The target was a response regulatory domain-containing protein from Rhodanobacteraceae, and the sequence used may cover only one of its domains.

Target sequence: MTVTSAVPRAIVFEDHAGLASTLSDLLEERLGYDVAACAGCIEEALRVAHVARCDVAVVDLDLQGIMAYPALDELKRRGIPYVLATSALPVDIPTRYIAPMVRKPYSAQQLEDAIREASQRRAS

The binder was a nanobody that started from this sequence: QLQLVESGGGLVQAGGSMRLSCAASGTVLRLWLGWHRQAPGKQRELVAKIRGSSTEYDDSVKGRFTISRDNTKNTVYLQMNSLKVEDTAVYYCAAWLGPDEEPIYWGQGTQVTVSS

In silico complex, binder last:
């Protein structure tokens, strides 16, 4: 038995439970991630962003009416790449938070491409 | 914010049974949930954990304790049978991201006292 490669880990910030579950299924079934947590509010997102060991985060900017920027700051501090899955327009997103983005509704392929881009940017 | 609230603790005679419940509230999904305990003068130790169909038990409780969850109530249970004085401890509900990691959320704890 060779050493089994670690399953990559993702976290999700999304306040709609049904969407969070659908996104988690896509990440697991299509991209082979283990989704370790889905946080639906800023306080939970901050806690998860502060402590999570993960390879990527998929983030909806609007969490129950509160923007996820503090959680993104924590992800950036920790060097965790992220993808935005949001309805926000790029012009409305502060420059320091711009990242690969998918707009709802999005396909599995669009999400996969965004995640690959985010991971490549982080490596540089 | 995820909150974990334990219930069901108390005093029980050795050989008896007790069921602990942990109600999870908040919007965080997919976490491991489970129980740790801390006996007087001892370090806090894992008792049992569950995520989906995956369970893990400390060797000292295998065959006596059963962890389960009710997804409709977002509640995790610890059924404790054949209790021993050595099981006396504060039992804490906990949640964590990965099976080999430290918990990121803790409940307040419930005392279980097993008398001989």
């Amino acid at each position: 038995m060779t050493v089994t490669s670690a399953v990559p880990r993702a976290i999700v910030f999304e306040d709609h439970a049904g969407l969070a579950s659908t996104l988690s299924d896509l990440l697991e079934e299509r991209l082979g991630y283990d989704v370790a947590a889905c946080a639906g509010c800023i306080e939970e997102a901050l806690r998860v962003a502060h402590v999570a060991r993960c390879d990527v985060a998929v983030v909806d900017l609007d969490l129950q009416g509160i923007m996820a920027y503090p959680a993104l700051d924590e992800l950036k501090r920790r060097g965790i790449p992220y993808v935005l899955a949001t309805s926000a327009l790029p012009v409305d997103i502060p420059t320091r938070y711009i990242a690969p983005m998918v707009r709802k509704p999005y396909s599995a392929q669009q999400l996969e491409d965004a995640i690959r881009e985010a991971s490549q940017r982080r490596a540089s | 914010q995820l909150q974990l609230v334990e219930s069901g603790g108390g005093l029980v005679q050795a050989g008896g049974s007790m069921r602990l419940s942990c109600a999870a509230s908040g919007t965080v999904l997919r976490l491991w949930l489970g129980w740790h305990r801390q006996a007087p003068g001892k370090q806090r130790e894992l008792v049992a954990k569950i995520r989906g169909s995956s369970t893990e038990y400390d060797d000292s409780v295998k065959g006596r304790f059963t962890i389960s969850r009710d997804n409709t109530k977002n509640t995790v249970y610890l059924q404790m049978n054949s209790l021993k004085v050595e099981d006396t401890a504060v039992y804490y509900c906990a949640a964590w991201l990965g099976p080999d990691e430290e918990p990121i959320y803790w409940g307040q704890g419930t005392q279980v006292t097993v008398s001989s």

The site on the target centred on a short strand, A37 to A39, and the loops at either end. A helix bearing E44, R47, V48 and V51 lay on one side, and a helix bearing S21, S24 and E28 on the other. Small nonpolar side chains thus sat among charged ones, which also included R9, D34 and R53. Residues are numbered sequentially along each chain, without an antibody numbering scheme. Every structure here was predicted and every binding outcome inferred from those predictions, with nothing measured.

Each candidate was compared with the reference, the best design up to that point, which was initially the starting nanobody.

The first candidate carried R51->M in CDR2 and ranked far lower. Binder R51 had formed a salt bridge with target D34 and a hydrogen bond to the backbone of target V35. Methionine is long but has neither the charge nor a side-chain hydrogen-bond donor, which probably explains why the nanobody could no longer be placed with confidence.

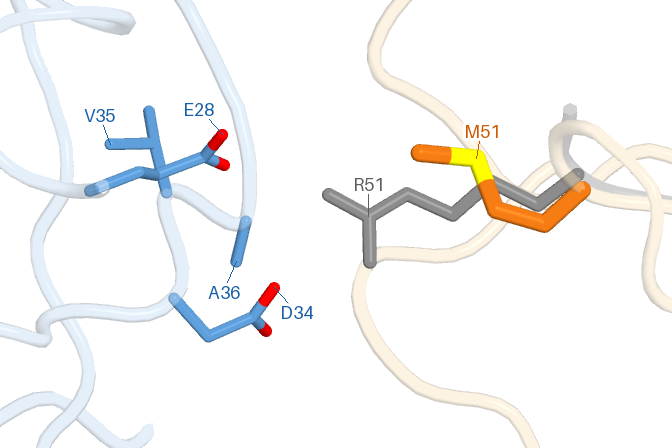
R51->M is laid onto the reference pose near target D34 and V35, with the old side chain gray, the new one orange and target residues blue. Throughout, dashed lines are the polar contacts of just the one model drawn; the description keeps to bonds found in a majority of the models.

In CDR1, V28->W brought a large predicted loss. The valine had rested against target A39 and E44 while its backbone hydrogen-bonded to E44. No reliable binding arrangement emerged with tryptophan, whose rigid double ring may have been too bulky for a position held so close to the target.

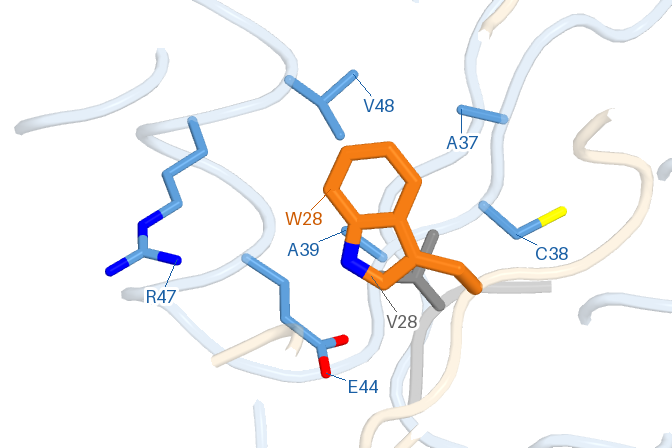
V28->W is shown with target A39, E44, R47 and V48.

The change L97->M in CDR3 was predicted to stabilize the complex, and this candidate became the reference. Leucine had covered a nonpolar patch formed by target A36, A37, V51 and A52. Methionine kept those contacts and also reached target V48, suggesting that a longer, unbranched chain followed this surface more closely.

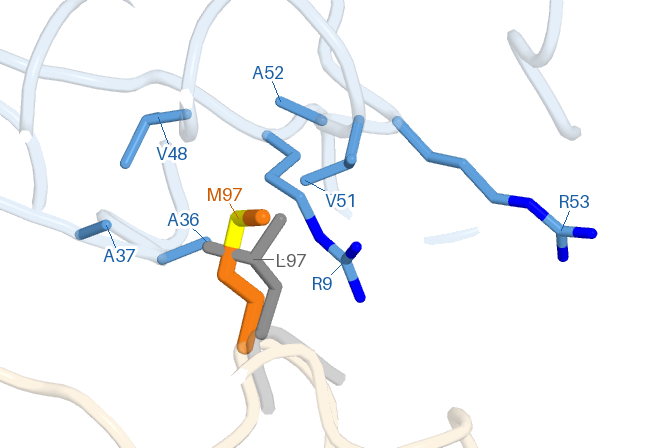
L97->M is shown with target A36, A37, V48, V51 and A52.

The next candidate paired L29->I with R30->F in CDR1, and predicted affinity decreased sharply. Binder L29 had touched target A17 and made a backbone-to-backbone hydrogen bond with target C38. Binder R30 had lain against target S24, V35 and C38, hydrogen-bonding to the V35 backbone and forming a salt bridge with target E28. The candidate had no dependable pose. Losing the salt bridge was a plausible cause, but so was isoleucine's branching close to the backbone, and the two could not be separated.

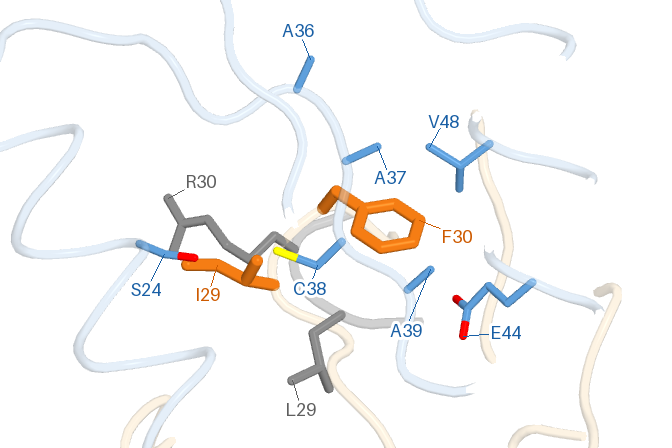
L29->I and R30->F are shown with target S24 and A36 to A39.

With V28->M in CDR1 came a large predicted gain, and the change was carried forward. Binder M28 preserved the backbone hydrogen bond and packing with target E44, and contacted target V48 in place of A39. Nearby, binder L29 gained contact with target C38, although binder R30 lost its contacts with target V35 and binder M97 no longer packed against target V48. Methionine can bend where tryptophan cannot, so it may have filled the space without crowding it. This mixed exchange of contacts did not fully explain the size of the gain.

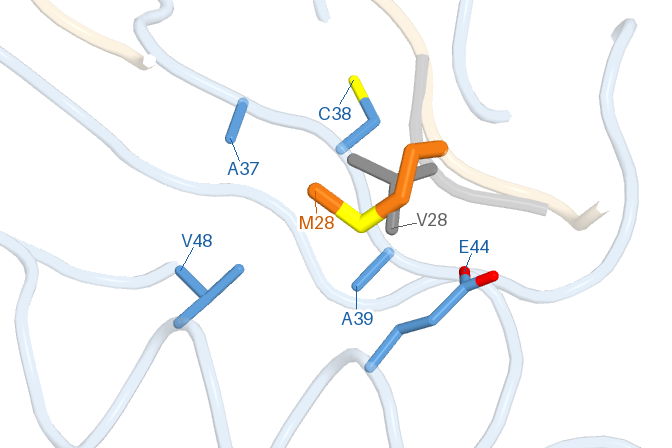
V28->M is shown with target A39, E44 and V48.

Combining M28->Y in CDR1 with R51->Y in CDR2 was predicted to destabilize the complex severely. The candidate gave up both the methionine against target E44 and V48 and the arginine paired with target D34, and its placement became uncertain. Either change could have been responsible, since a ring at binder position 28 and a neutral residue at 51 had each already fared badly.

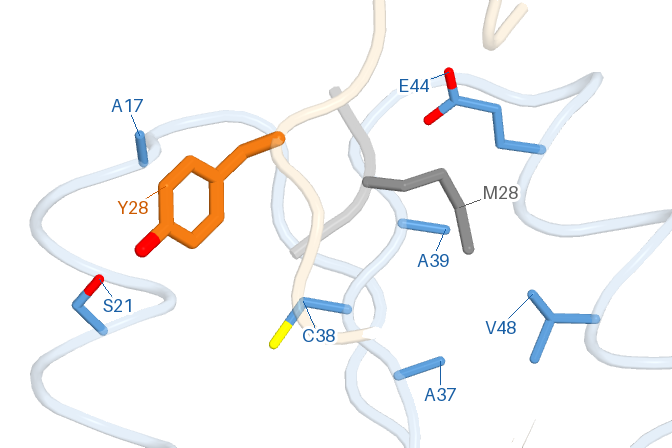
M28->Y is laid onto the reference pose near target A39, E44 and V48.

The candidate with Y105->K in CDR3 ranked far below the reference. Binder Y105 had packed against target R47, and with lysine no trustworthy pose was found. An aromatic ring offers a good surface for arginine, whereas lysine probably removed that surface and brought two positive charges together.

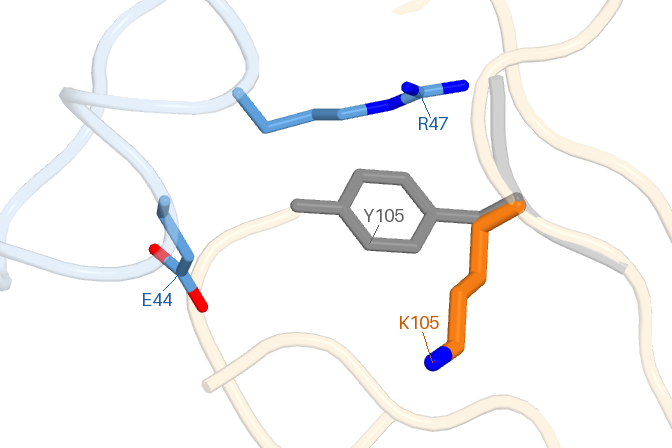
Y105->K is laid onto the reference pose beside target E44 and R47.

Also in CDR3, E101->R caused a steep decrease in predicted affinity. The glutamate had formed salt bridges with target R9 and R53. Reversing its charge likely turned attraction into repulsion, consistent with the absence of a confidently modelled complex.

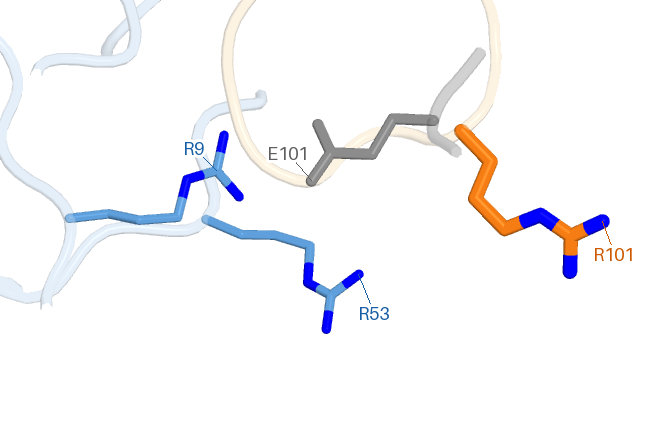
E101->R is laid onto the reference pose beside target R9 and R53.

In CDR2, R51->K left predicted affinity about the same, and the reference kept its arginine. Lysine reproduced both the salt bridge to target D34 and the hydrogen bond to the target V35 backbone, while binder R30 regained contact with V35. Set beside the methionine result, this suggested that the position needed a positive, hydrogen-bonding tip, which either residue could supply.

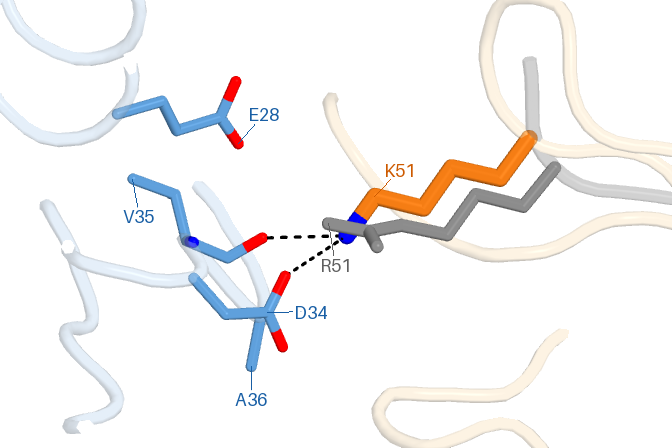
R51->K is shown with target E28, D34, V35 and A36.

Changing R30->Y in CDR1 produced a heavy predicted loss. The arginine had packed against target S24 and C38 and paired with target E28. With tyrosine, the nanobody had no well-defined position. A ring can provide packing but cannot form that salt bridge, so charge probably mattered here, though the different shape may also have contributed.

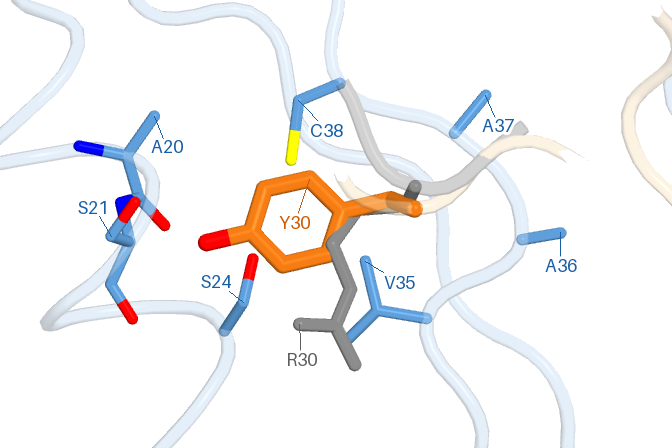
R30->Y is laid onto the reference pose near target S24, V35 and C38.

Another candidate joined L31->F in CDR1 to I104->V in CDR3 and ranked much lower. Binder L31 had only grazed target A36 and A37, and binder I104 had made similarly light contact with target R47 and V51. Such faint contacts did not explain why no reliable pose remained. Phenylalanine might have crowded the strand, or either change might have altered the shape of its own loop.

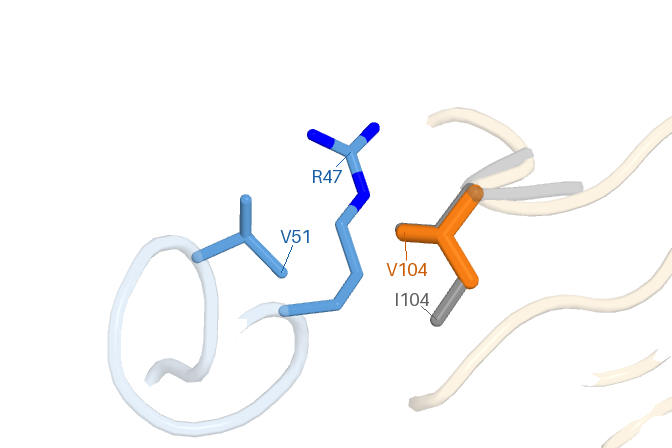
I104->V is laid onto the reference pose beside target R47 and V51.

Together, M28->W and R30->I in CDR1 were predicted to destabilize the complex strongly. A bulky ring replaced the flexible chain against target E44 and V48, and a short nonpolar residue replaced the partner of target E28. The resulting model was too uncertain to define new contacts. Both changes resembled earlier losses, but their shares in this one were unknown.

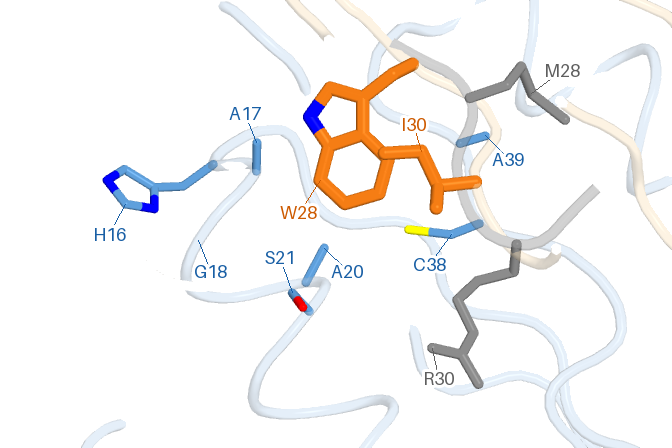
M28->W and R30->I are shown with target A17, A20, S21, C38 and A39.

In the same loop, L29->M with L31->V increased predicted affinity, and both changes entered the reference. Binder M29 kept leucine's backbone hydrogen bond and packing with target C38 while extending to A17, A20 and S21 on the target helix. Binder V31 settled against target A37, which leucine had only brushed, and binder M97 recovered its contact with target V48. The pair appeared to improve the fit across strand and helix, although neither change was tested alone.

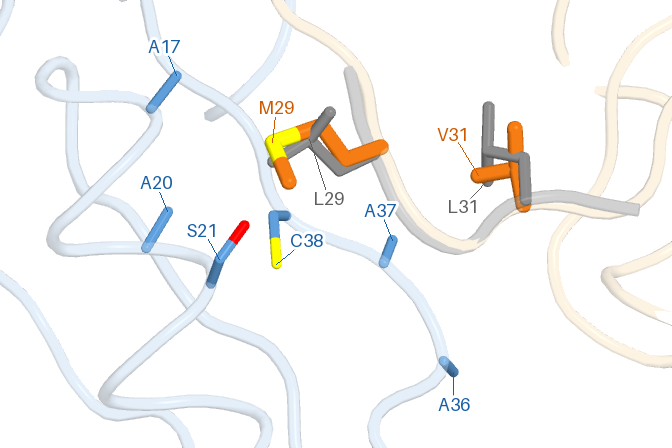
L29->M and L31->V are shown with target A17, A20, S21, A37 and C38.

On its own, R51->Y in CDR2 ranked far lower. The arginine had still been bonded to target D34 and the V35 backbone, and uncharged tyrosine yielded no convincing pose. Its hydroxyl was apparently no substitute for a positive charge. The earlier candidate containing both this change and M28->Y therefore said little about tyrosine at position 28.

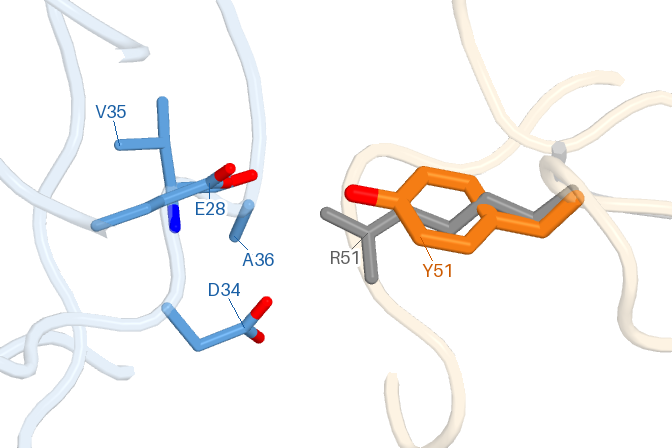
R51->Y is laid onto the reference pose near target D34 and V35.

The CDR1 change T27->V gave a large predicted loss. Valine retained the packing against target G40 and the backbone hydrogen bond to target E44. However, threonine's side-chain hydrogen bonds to E44 and to the backbone of target G40 and C41 disappeared, and binder M28 lost contact with target V48. Because valine has nearly the same shape, with a methyl in place of the hydroxyl, the comparison pointed to that hydroxyl as the important feature.

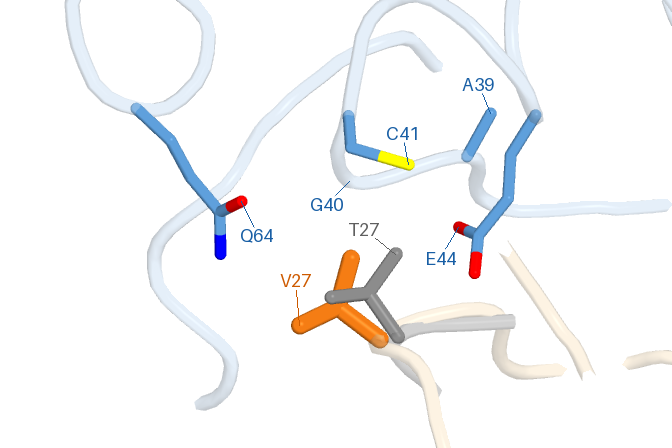
T27->V is shown with target G40, C41 and E44.

With R51->N in CDR2, predicted affinity decreased. Asparagine made no consistent contact with the target, so the links to target D34 and V35 were gone. Binder M28 also lost a contact with target A39 that it had regained in the reference. Although polar, asparagine is neutral and was probably too short to reach. The contacts did not reveal why it cost less than methionine or tyrosine.

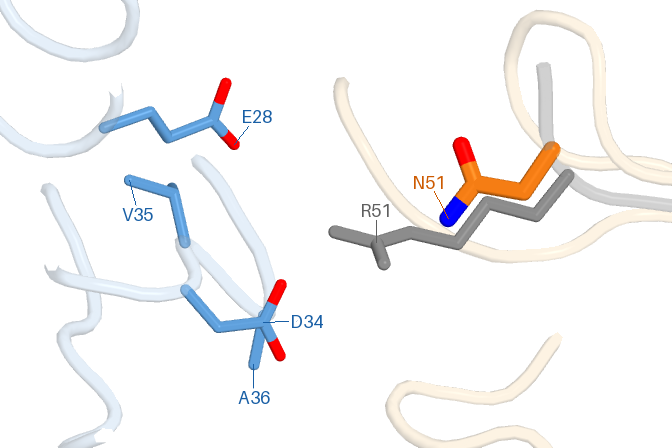
R51->N is shown with target E28, D34, V35 and A36.

The best design overall carried V28->M, L29->M, L31->V and L97->M. It ranked far higher than the starting nanobody, and its interface was predicted with confidence.

Final sequence: QLQLVESGGGLVQAGGSMRLSCAASGTMMRVWLGWHRQAPGKQRELVAKIRGSSTEYDDSVKGRFTISRDNTKNTVYLQMNSLKVEDTAVYYCAAWMGPDEEPIYWGQGTQVTVSS

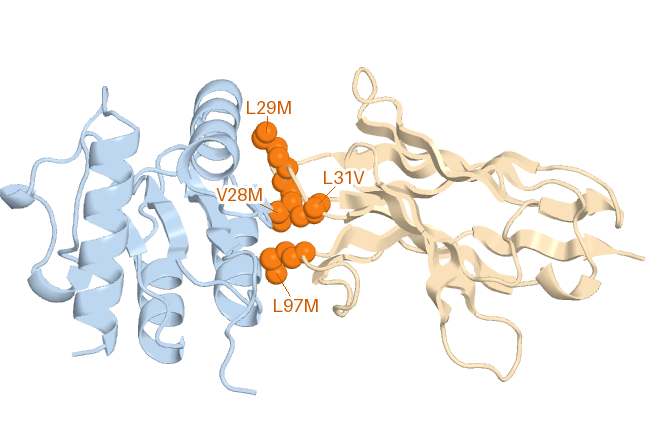
The final complex is shown with the target pale blue, the binder pale orange and the side chains that differ from the start as orange spheres.

Against this target, the predictions favored a binder that preserved its polar anchors while refining the nonpolar packing between them. In CDR1, that meant a hydroxyl at binder position 27 for target G40, C41 and E44, along with backbone hydrogen bonds from positions 28 and 29 to target E44 and C38. The preferred charges complemented the target's: arginine at binder position 30 for target E28 (and D25 in the final model), arginine or lysine at 51 for target D34, and glutamate at 101 for target R9. Tyrosine at binder position 105 suited target R47.

For packing, the predictions favored flexible methionines at binder positions 28 and 97 around target V48, and the combination of binder M29 and V31 against the strand and neighbouring helix. They argued against tryptophan at binder position 28, valine at 27, neutral replacements at 30 or 51, and positive charge at 101 or 105, where the binder faced the target's arginines.